Q: What is the target, and where does the binder sit?

A: It is a clan AA aspartic protease from the TACK group of archaea. The binder, a 69-residue helical minibinder, lies against a site made mostly of loops. All structures and binding effects here are inferred by computation, not observed.

Q: The target sequence is: MGRLYRASSCLKYRESLLSPAPVLRLKFYNVLGEEFPEEFEAPLDTGFEGSIMVTARDYEFFAVGELPRDYWRRYKTITGTIIMRVARAVVVASNKRIETYIEAPVFGIGKRLIGREFLKELVVILDGPDSSCCVGKIEAENAASLEP

The starting binder is: QESEREEDERRLDELYEERYRLNQEKYRVRMRLKRDPGDREDQRLLREIERALERVRAALAEVREAMEQ

Computed backbone of the complex, before any changes:
Amino acid sequence: MGRLYRASSCLKYRESLLSPAPVLRLKFYNVLGEEFPEEFEAPLDTGFEGSIMVTARDYEFFAVGELPRDYWRRYKTITGTIIMRVARAVVVASNKRIETYIEAPVFGIGKRLIGREFLKELVVILDGPDSSCCVGKIEAENAASLEP
Amino acid sequence: QESEREEDERRLDELYEERYRLNQEKYRVRMRLKRDPGDREDQRLLREIERALERVRAALAEVREAMEQ
Repeated sequence: MGRLYRASSCLKYRESLLSPAPVLRLKFYNVLGEEFPEEFEAPLDTGFEGSIMVTARDYEFFAVGELPRDYWRRYKTITGTIIMRVARAVVVASNKRIETYIEAPVFGIGKRLIGREFLKELVVILDGPDSSCCVGKIEAENAASLEP
Repeated sequence: QESEREEDERRLDELYEERYRLNQEKYRVRMRLKRDPGDREDQRLLREIERALERVRAALAEVREAMEQ
């Protein structure tokens, strides 16, 4: 028997080109402890190796925590290499405080995506029949206490 | 053409390096101001840093626009 999980913080999938996409809603803080003033919602993308991609406009809020260029990231795509600026940030998801990075391309507008580096910090539950994306918690050792 | 591109790329690199330095200084000043919010020298220094960051941001926008043509 594996671990027992309880779903929380659920959002319905969002419309996309072919199939609805799972999304998460996150709170961010920059290195100064200032909260990002907009609601942040982004689809999950397990094909993105990095943490959280944001738009160039979003990134300005985090630039005070930007890393030296030596730590900027490169991603190979079928059309070439994309260079990503990287800044430190703190994310709060389901009351868990996570220190991580946010990334935006050097050129172009960018987009909002949640990648594998960030997802390793969460249990995420994709409920296809309900079209719900939830953050999960491991049940306490008293799993039997779920009985009425 | 090619020489202009190389100059633009060098200018872009210099601007990003300056932005990094200014942001490091901004961080240090802001952390001092958290401990002593009334420090008038740090308040003045923060305003100067923010003005410099605005100039760098504008310069970056100009270089990026030129490189897209």

Each round makes replacements in the parent sequence, the best binder so far. Do Tyr20→Trp, Lys34→Val and Arg64→Tyr improve affinity?

A: No, predicted affinity drops. In the parent sequence, Tyr20 rests on target Leu67 and Pro68, and Lys34 hydrogen-bonds to the backbone of target Leu32. The variant has no reliable pose, so the cause is unclear.

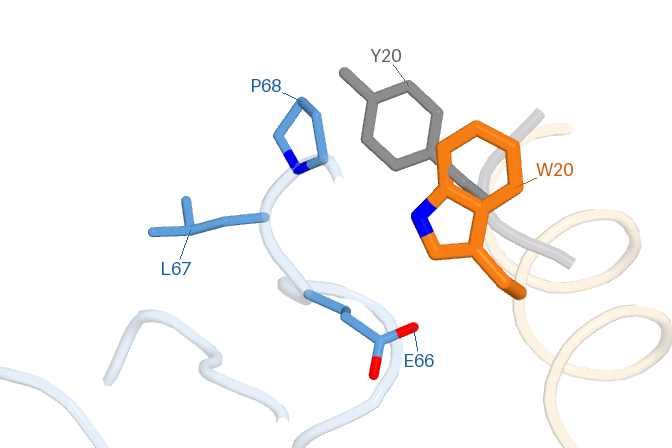
Tyr20→Trp beside target Glu66, Leu67 and Pro68, with the old side chain gray, the new orange and target residues blue. In every panel, a dashed line is a polar contact in that particular model; the text counts only contacts that most of the models share.

Q: How would the binder fare with Asp8→Leu?

A: It is predicted to be on par with the parent sequence, which stays. Neither side chain keeps steady contact with the target.

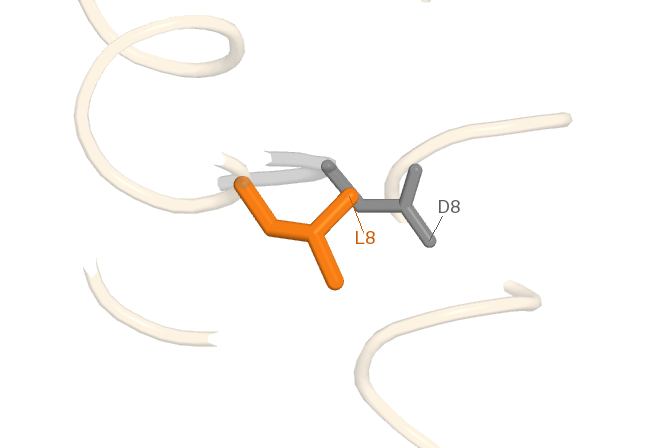
Asp8→Leu, with no target residue near enough to draw.

Q: Would Tyr16→Phe mature affinity?

A: Yes, predicted affinity rises greatly, and this becomes the parent sequence. Both rings touch target Trp72 and Val106, but phenylalanine trades target Arg85 for Arg69 and Phe107. Shedding the hydroxyl may suit this largely nonpolar patch, where a polar group is costly to bury. The gain comes although binder Arg19 loses its salt bridge to target Glu66.

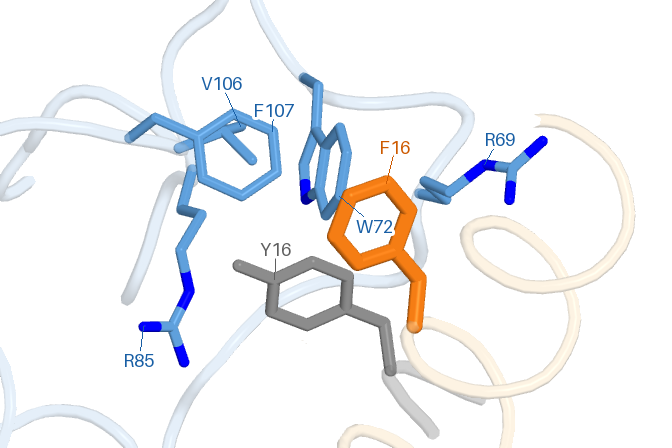
Tyr16→Phe among target Arg69, Trp72, Arg85, Val106 and Phe107.

Q: How would Asp13→Glu, Phe16→His, Arg30→Gln and Arg57→Leu change engagement?

A: They sharply weaken predicted engagement, leaving no dependable pose. Binder Asp13, Arg30 and Arg57 form salt bridges with target Arg69, Glu34 and Glu60, respectively. Removing both arginines' charges could hurt, as could a more polar ring at 16.

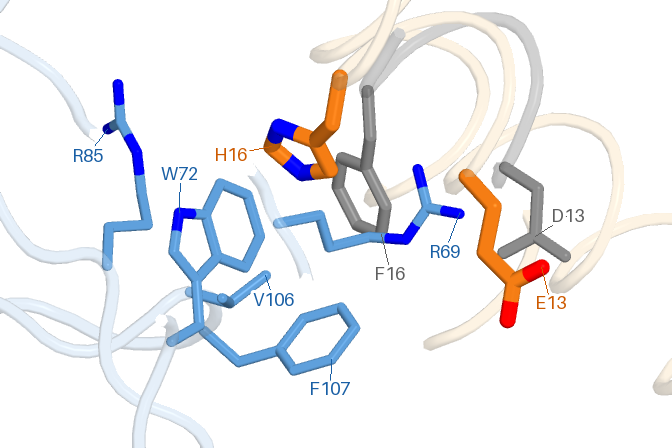
Phe16→His and Asp13→Glu near target Arg69, Trp72 and Val106.

Q: Up, down or flat: where does binding go with Asp13→Glu, Tyr20→Ser and Tyr27→Ile?

A: Far down in the prediction, with the binder's placement uncertain. Its Tyr20 covers target Leu67 and Pro68, while its Tyr27 covers target Val31, Leu32 and Val64. Smaller side chains may leave those hydrophobic surfaces exposed, though no replacement is tested alone.

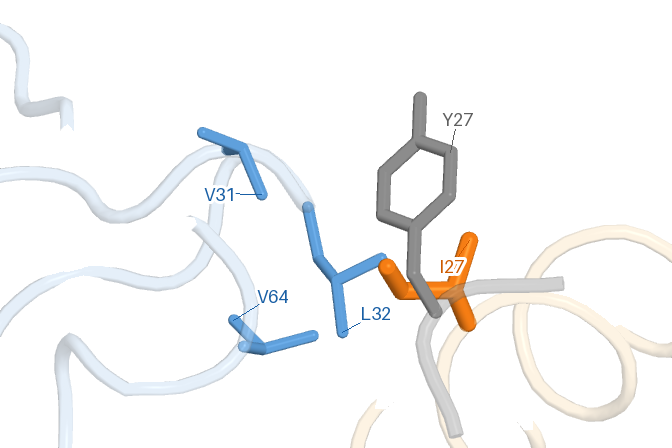
Tyr27→Ile beside target Val31, Leu32 and Val64.

Q: Should Asn23→Phe bind worse than the parent sequence?

A: Yes, it is predicted to bind far worse. Asparagine touches target Ala63 and hydrogen-bonds to target Glu66. Phenylalanine touches both but cannot make that bond, and binder Arg19 stops leaning on target Arg85. This suggests a spot suited to a small polar group.

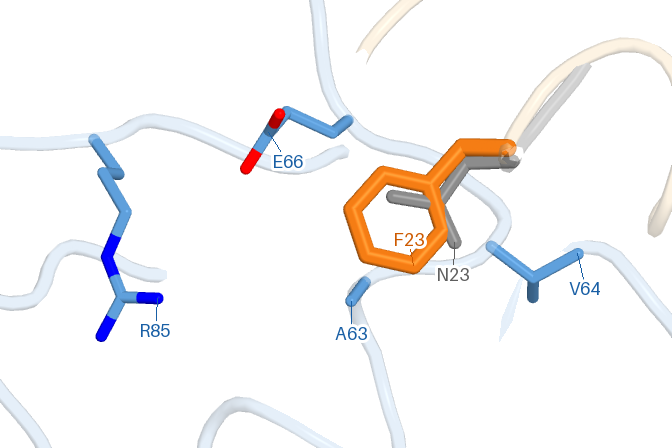
Asn23→Phe near target Ala63, Val64, Glu66 and Arg85.

Q: Do Phe16→Tyr, Arg19→Phe, Met31→Phe and Arg64→His improve affinity?

A: No, predicted affinity drops steeply, and the pose shifts. Binder Phe19 now lies on target Trp72, Arg85 and Val106, while position 16 loses target Trp72 and Phe107, and position 31 loses target Leu32. The restored hydroxyl probably contributes, and the rings at 16 and 19 may compete for one patch.

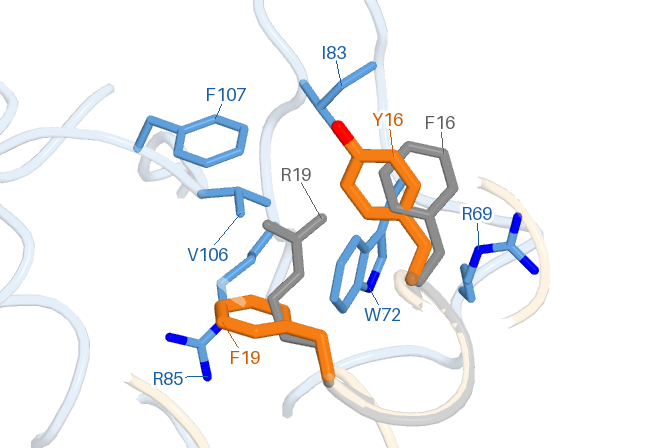
Phe16→Tyr and Arg19→Phe near target Trp72, Ile83, Arg85 and Val106, with the old binder laid onto the new pose.

Q: How would the binder fare with Asp13→Tyr, Phe16→Val, Glu17→Tyr and Arg64→Met?

A: Far worse is the prediction, and no trustworthy pose emerges. Tyrosine cannot reproduce binder Asp13's salt bridge to target Arg69, and valine lacks the reach of the Phe16 ring. Either could matter.

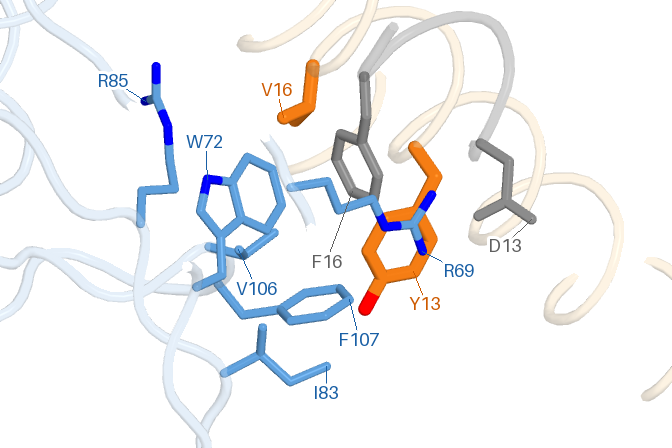
Phe16→Val and Asp13→Tyr near target Arg69, Trp72 and Phe107.

Q: Would Asn23→Arg count as affinity-maturing?

A: No, it severely erodes predicted affinity, and the pose is unresolved. Arginine could in principle pair with target Glu66, but may be too long for the space asparagine occupies beside target Ala63.

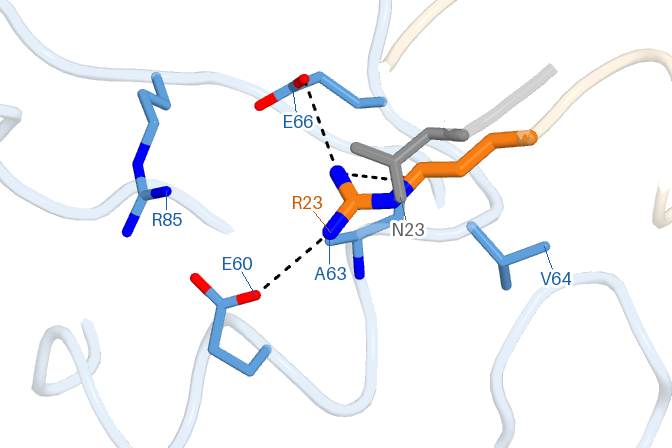
Asn23→Arg near target Glu60, Ala63, Glu66 and Arg85.

Q: What does Asn23→Met do to engagement?

A: It greatly weakens modelled engagement, again without a reliable pose. Methionine is flexible but cannot donate asparagine's hydrogen bond to target Glu66. Aromatic, charged and flexible nonpolar replacements all lose, suggesting that both compactness and hydrogen bonding matter.

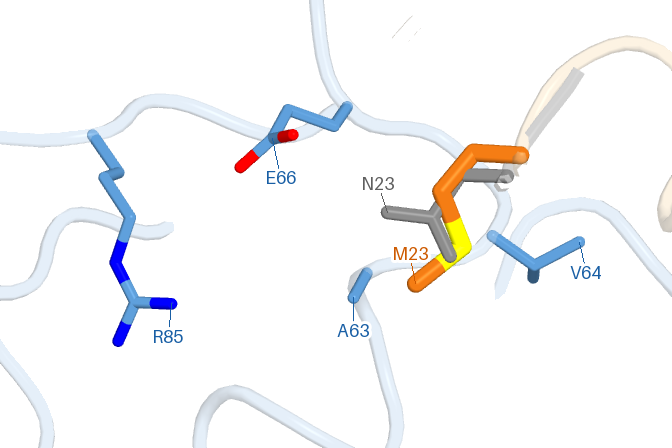
Asn23→Met near target Ala63, Val64 and Glu66.

Q: Up, down or flat for Arg19→Leu, Arg28→Ala, Lys34→Arg and Ile49→Val?

A: Predicted binding goes up, and all four enter the parent sequence. Binder Leu19 only grazes target Glu66 and Arg85, but removes a positive charge beside the latter, plausibly easing repulsion. Binder Phe16 gains contact with that arginine, and binder Asn23 hydrogen-bonds to the backbone of target Ala63. Position 34 keeps its backbone bond, while 28 and 49 make no lasting target contact. The credit cannot be divided.

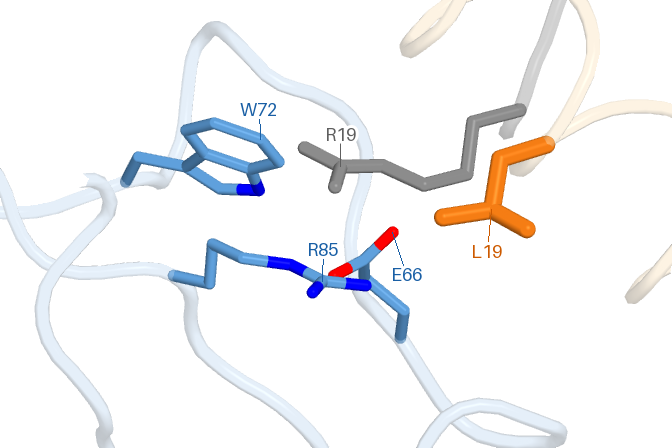
Arg19→Leu beside target Glu66, Trp72 and Arg85.

Q: Should a binder with Arg30→Leu, Arg34→Glu, Arg64→Glu and Glu68→Asp bind worse?

A: Yes, weaker binding is predicted. Binder Leu30 still touches target Leu32 but forfeits the salt bridge to target Glu34, and binder position 34 loses its backbone bond. Position 64 stays on target Phe107, whereas the shorter binder Asp68 loses both that ring and a hydrogen bond to target Gly108.

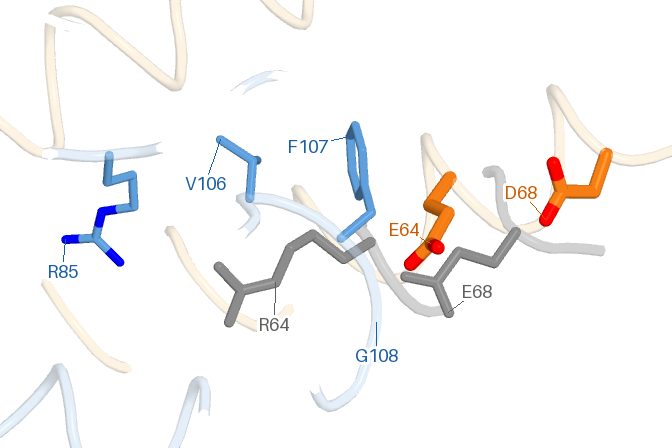
Arg64→Glu and Glu68→Asp near target Arg85, Val106, Phe107 and Gly108.

Q: Does Arg34→Glu alone improve affinity?

A: No, predicted affinity is steady, and the parent sequence keeps Arg34. The hydrogen bond to target Leu32's backbone disappears, so it seems dispensable, and the previous round's drop probably involves the other replacements.

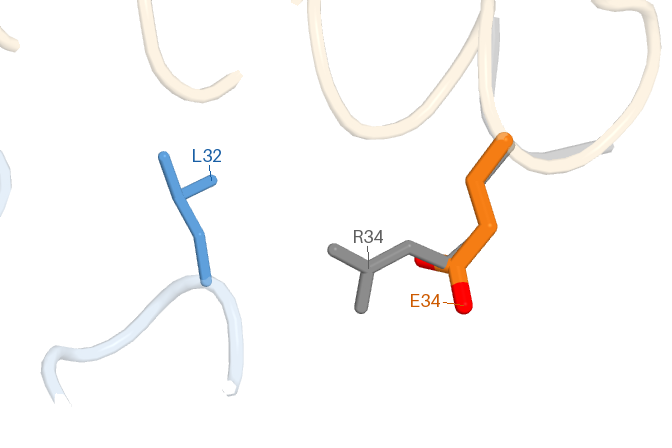
Arg34→Glu beside target Leu32.

Q: Were the binder to carry Asp13→Glu, Phe16→Val and Met67→Phe, how would it fare?

A: It is expected to bind far worse. Binder Glu13 keeps the salt bridge to target Arg69 but loses the packing, and position 67 still meets target Phe107. Binder Val16 retains only target Trp72, losing Arg85 and Val106, which makes the missing ring a plausible cause.

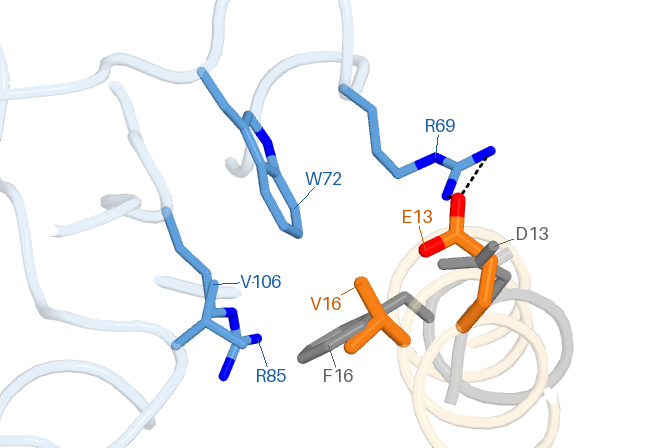
Phe16→Val and Asp13→Glu near target Arg69, Trp72, Arg85 and Val106.

Q: Would Arg30→Lys mature affinity?

A: No, computed affinity stays flat, so the parent sequence stands. Lysine preserves both the contact with target Leu32 and the salt bridge to target Glu34. Binder Met31 also settles against that leucine, without evident benefit.

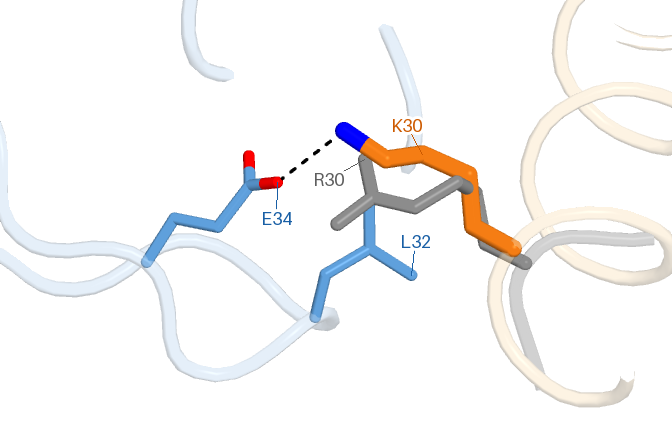
Arg30→Lys beside target Leu32 and Glu34.

Q: How would Leu12→Arg, Phe16→Trp and Tyr20→Arg change engagement?

A: Predicted engagement is much weaker, with no convincing pose. Binder Leu12 lies on target Phe107, and binder Tyr20 on target Glu66, Leu67 and Pro68. The arginines bring charge to mostly nonpolar contacts, and tryptophan may be too bulky at 16.

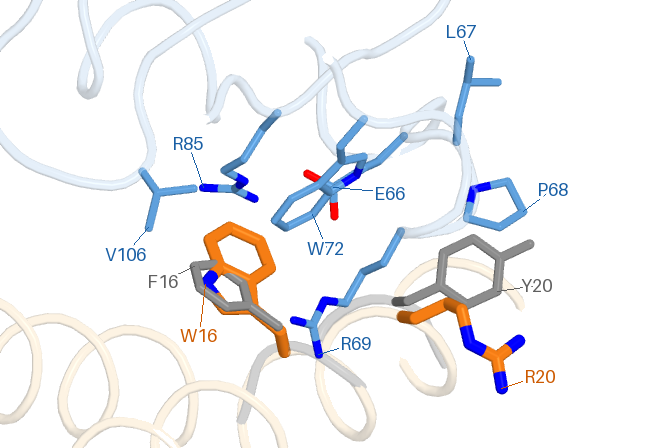
Phe16→Trp and Tyr20→Arg near target Leu67, Pro68, Trp72 and Val106, with the variant laid onto the earlier design's pose.

Q: Up, down or flat for Arg30→Lys, Met31→Ile and Arg64→Lys?

A: Up, by prediction, and all three are kept. Binder Lys64 retains target Phe107, adds packing and a backbone hydrogen bond with target Val106, and no longer puts a like charge close to target Arg85. Binder Ile31 rests against target Leu32, which methionine only brushes. Binder Lys30 keeps arginine's contacts and is neutral alone, so the gain probably involves 31, 64 or both.

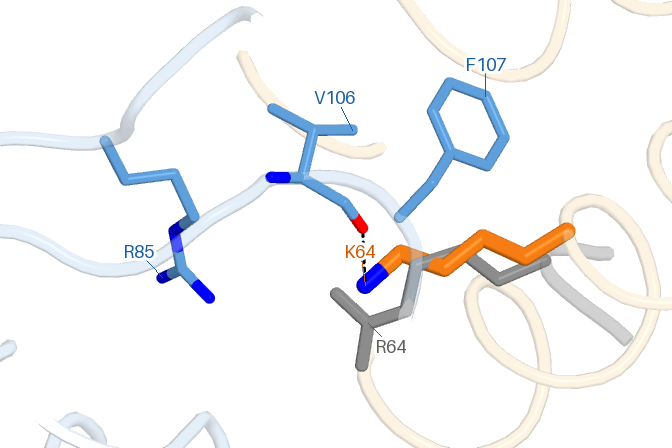
Arg64→Lys beside target Arg85, Val106 and Phe107.

Q: Which design is best overall?

A: That one, predicted to bind far better than the start, with a confidently modelled interface. It carries Tyr16→Phe, Arg19→Leu, Arg28→Ala, Arg30→Lys, Met31→Ile, Lys34→Arg, Ile49→Val and Arg64→Lys.

Its sequence is: QESEREEDERRLDELFEELYRLNQEKYAVKIRLRRDPGDREDQRLLREVERALERVRAALAEVKEAMEQ

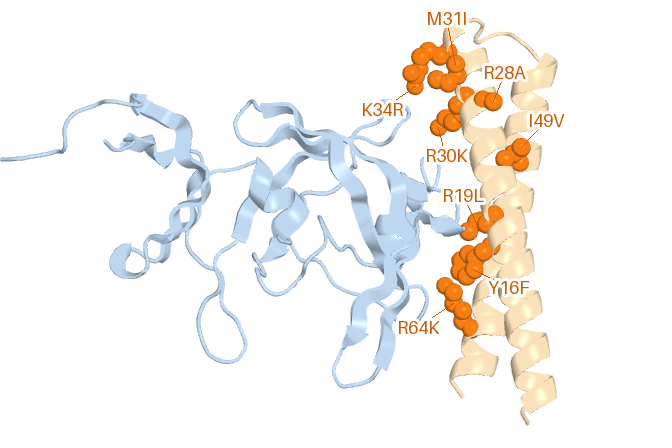
The final complex, with the target pale blue, the binder pale orange and side chains that differ from the start as orange spheres.

Q: What does this target want from a binder?

A: On the binder's first helix, the predictions favor phenylalanine at 16, against target Trp72 and Val106, and a compact, hydrogen-bonding asparagine at 23. Grouped replacements give less direct support to tyrosines at 20 and 27 on the hydrophobic loops, leucine at 19 and isoleucine at 31. The favored design pairs Asp13, Lys30 and Arg57 with target Arg69, Glu34 and Glu60, while its second helix sets Lys64, Met67 and Glu68 against target Phe107.

The predictions argue against larger side chains at 23 and a hydroxyl on the ring at 16. More tentatively, they discourage resizing that ring, removing those salt bridges, or crowding target Arg85 with positive charge.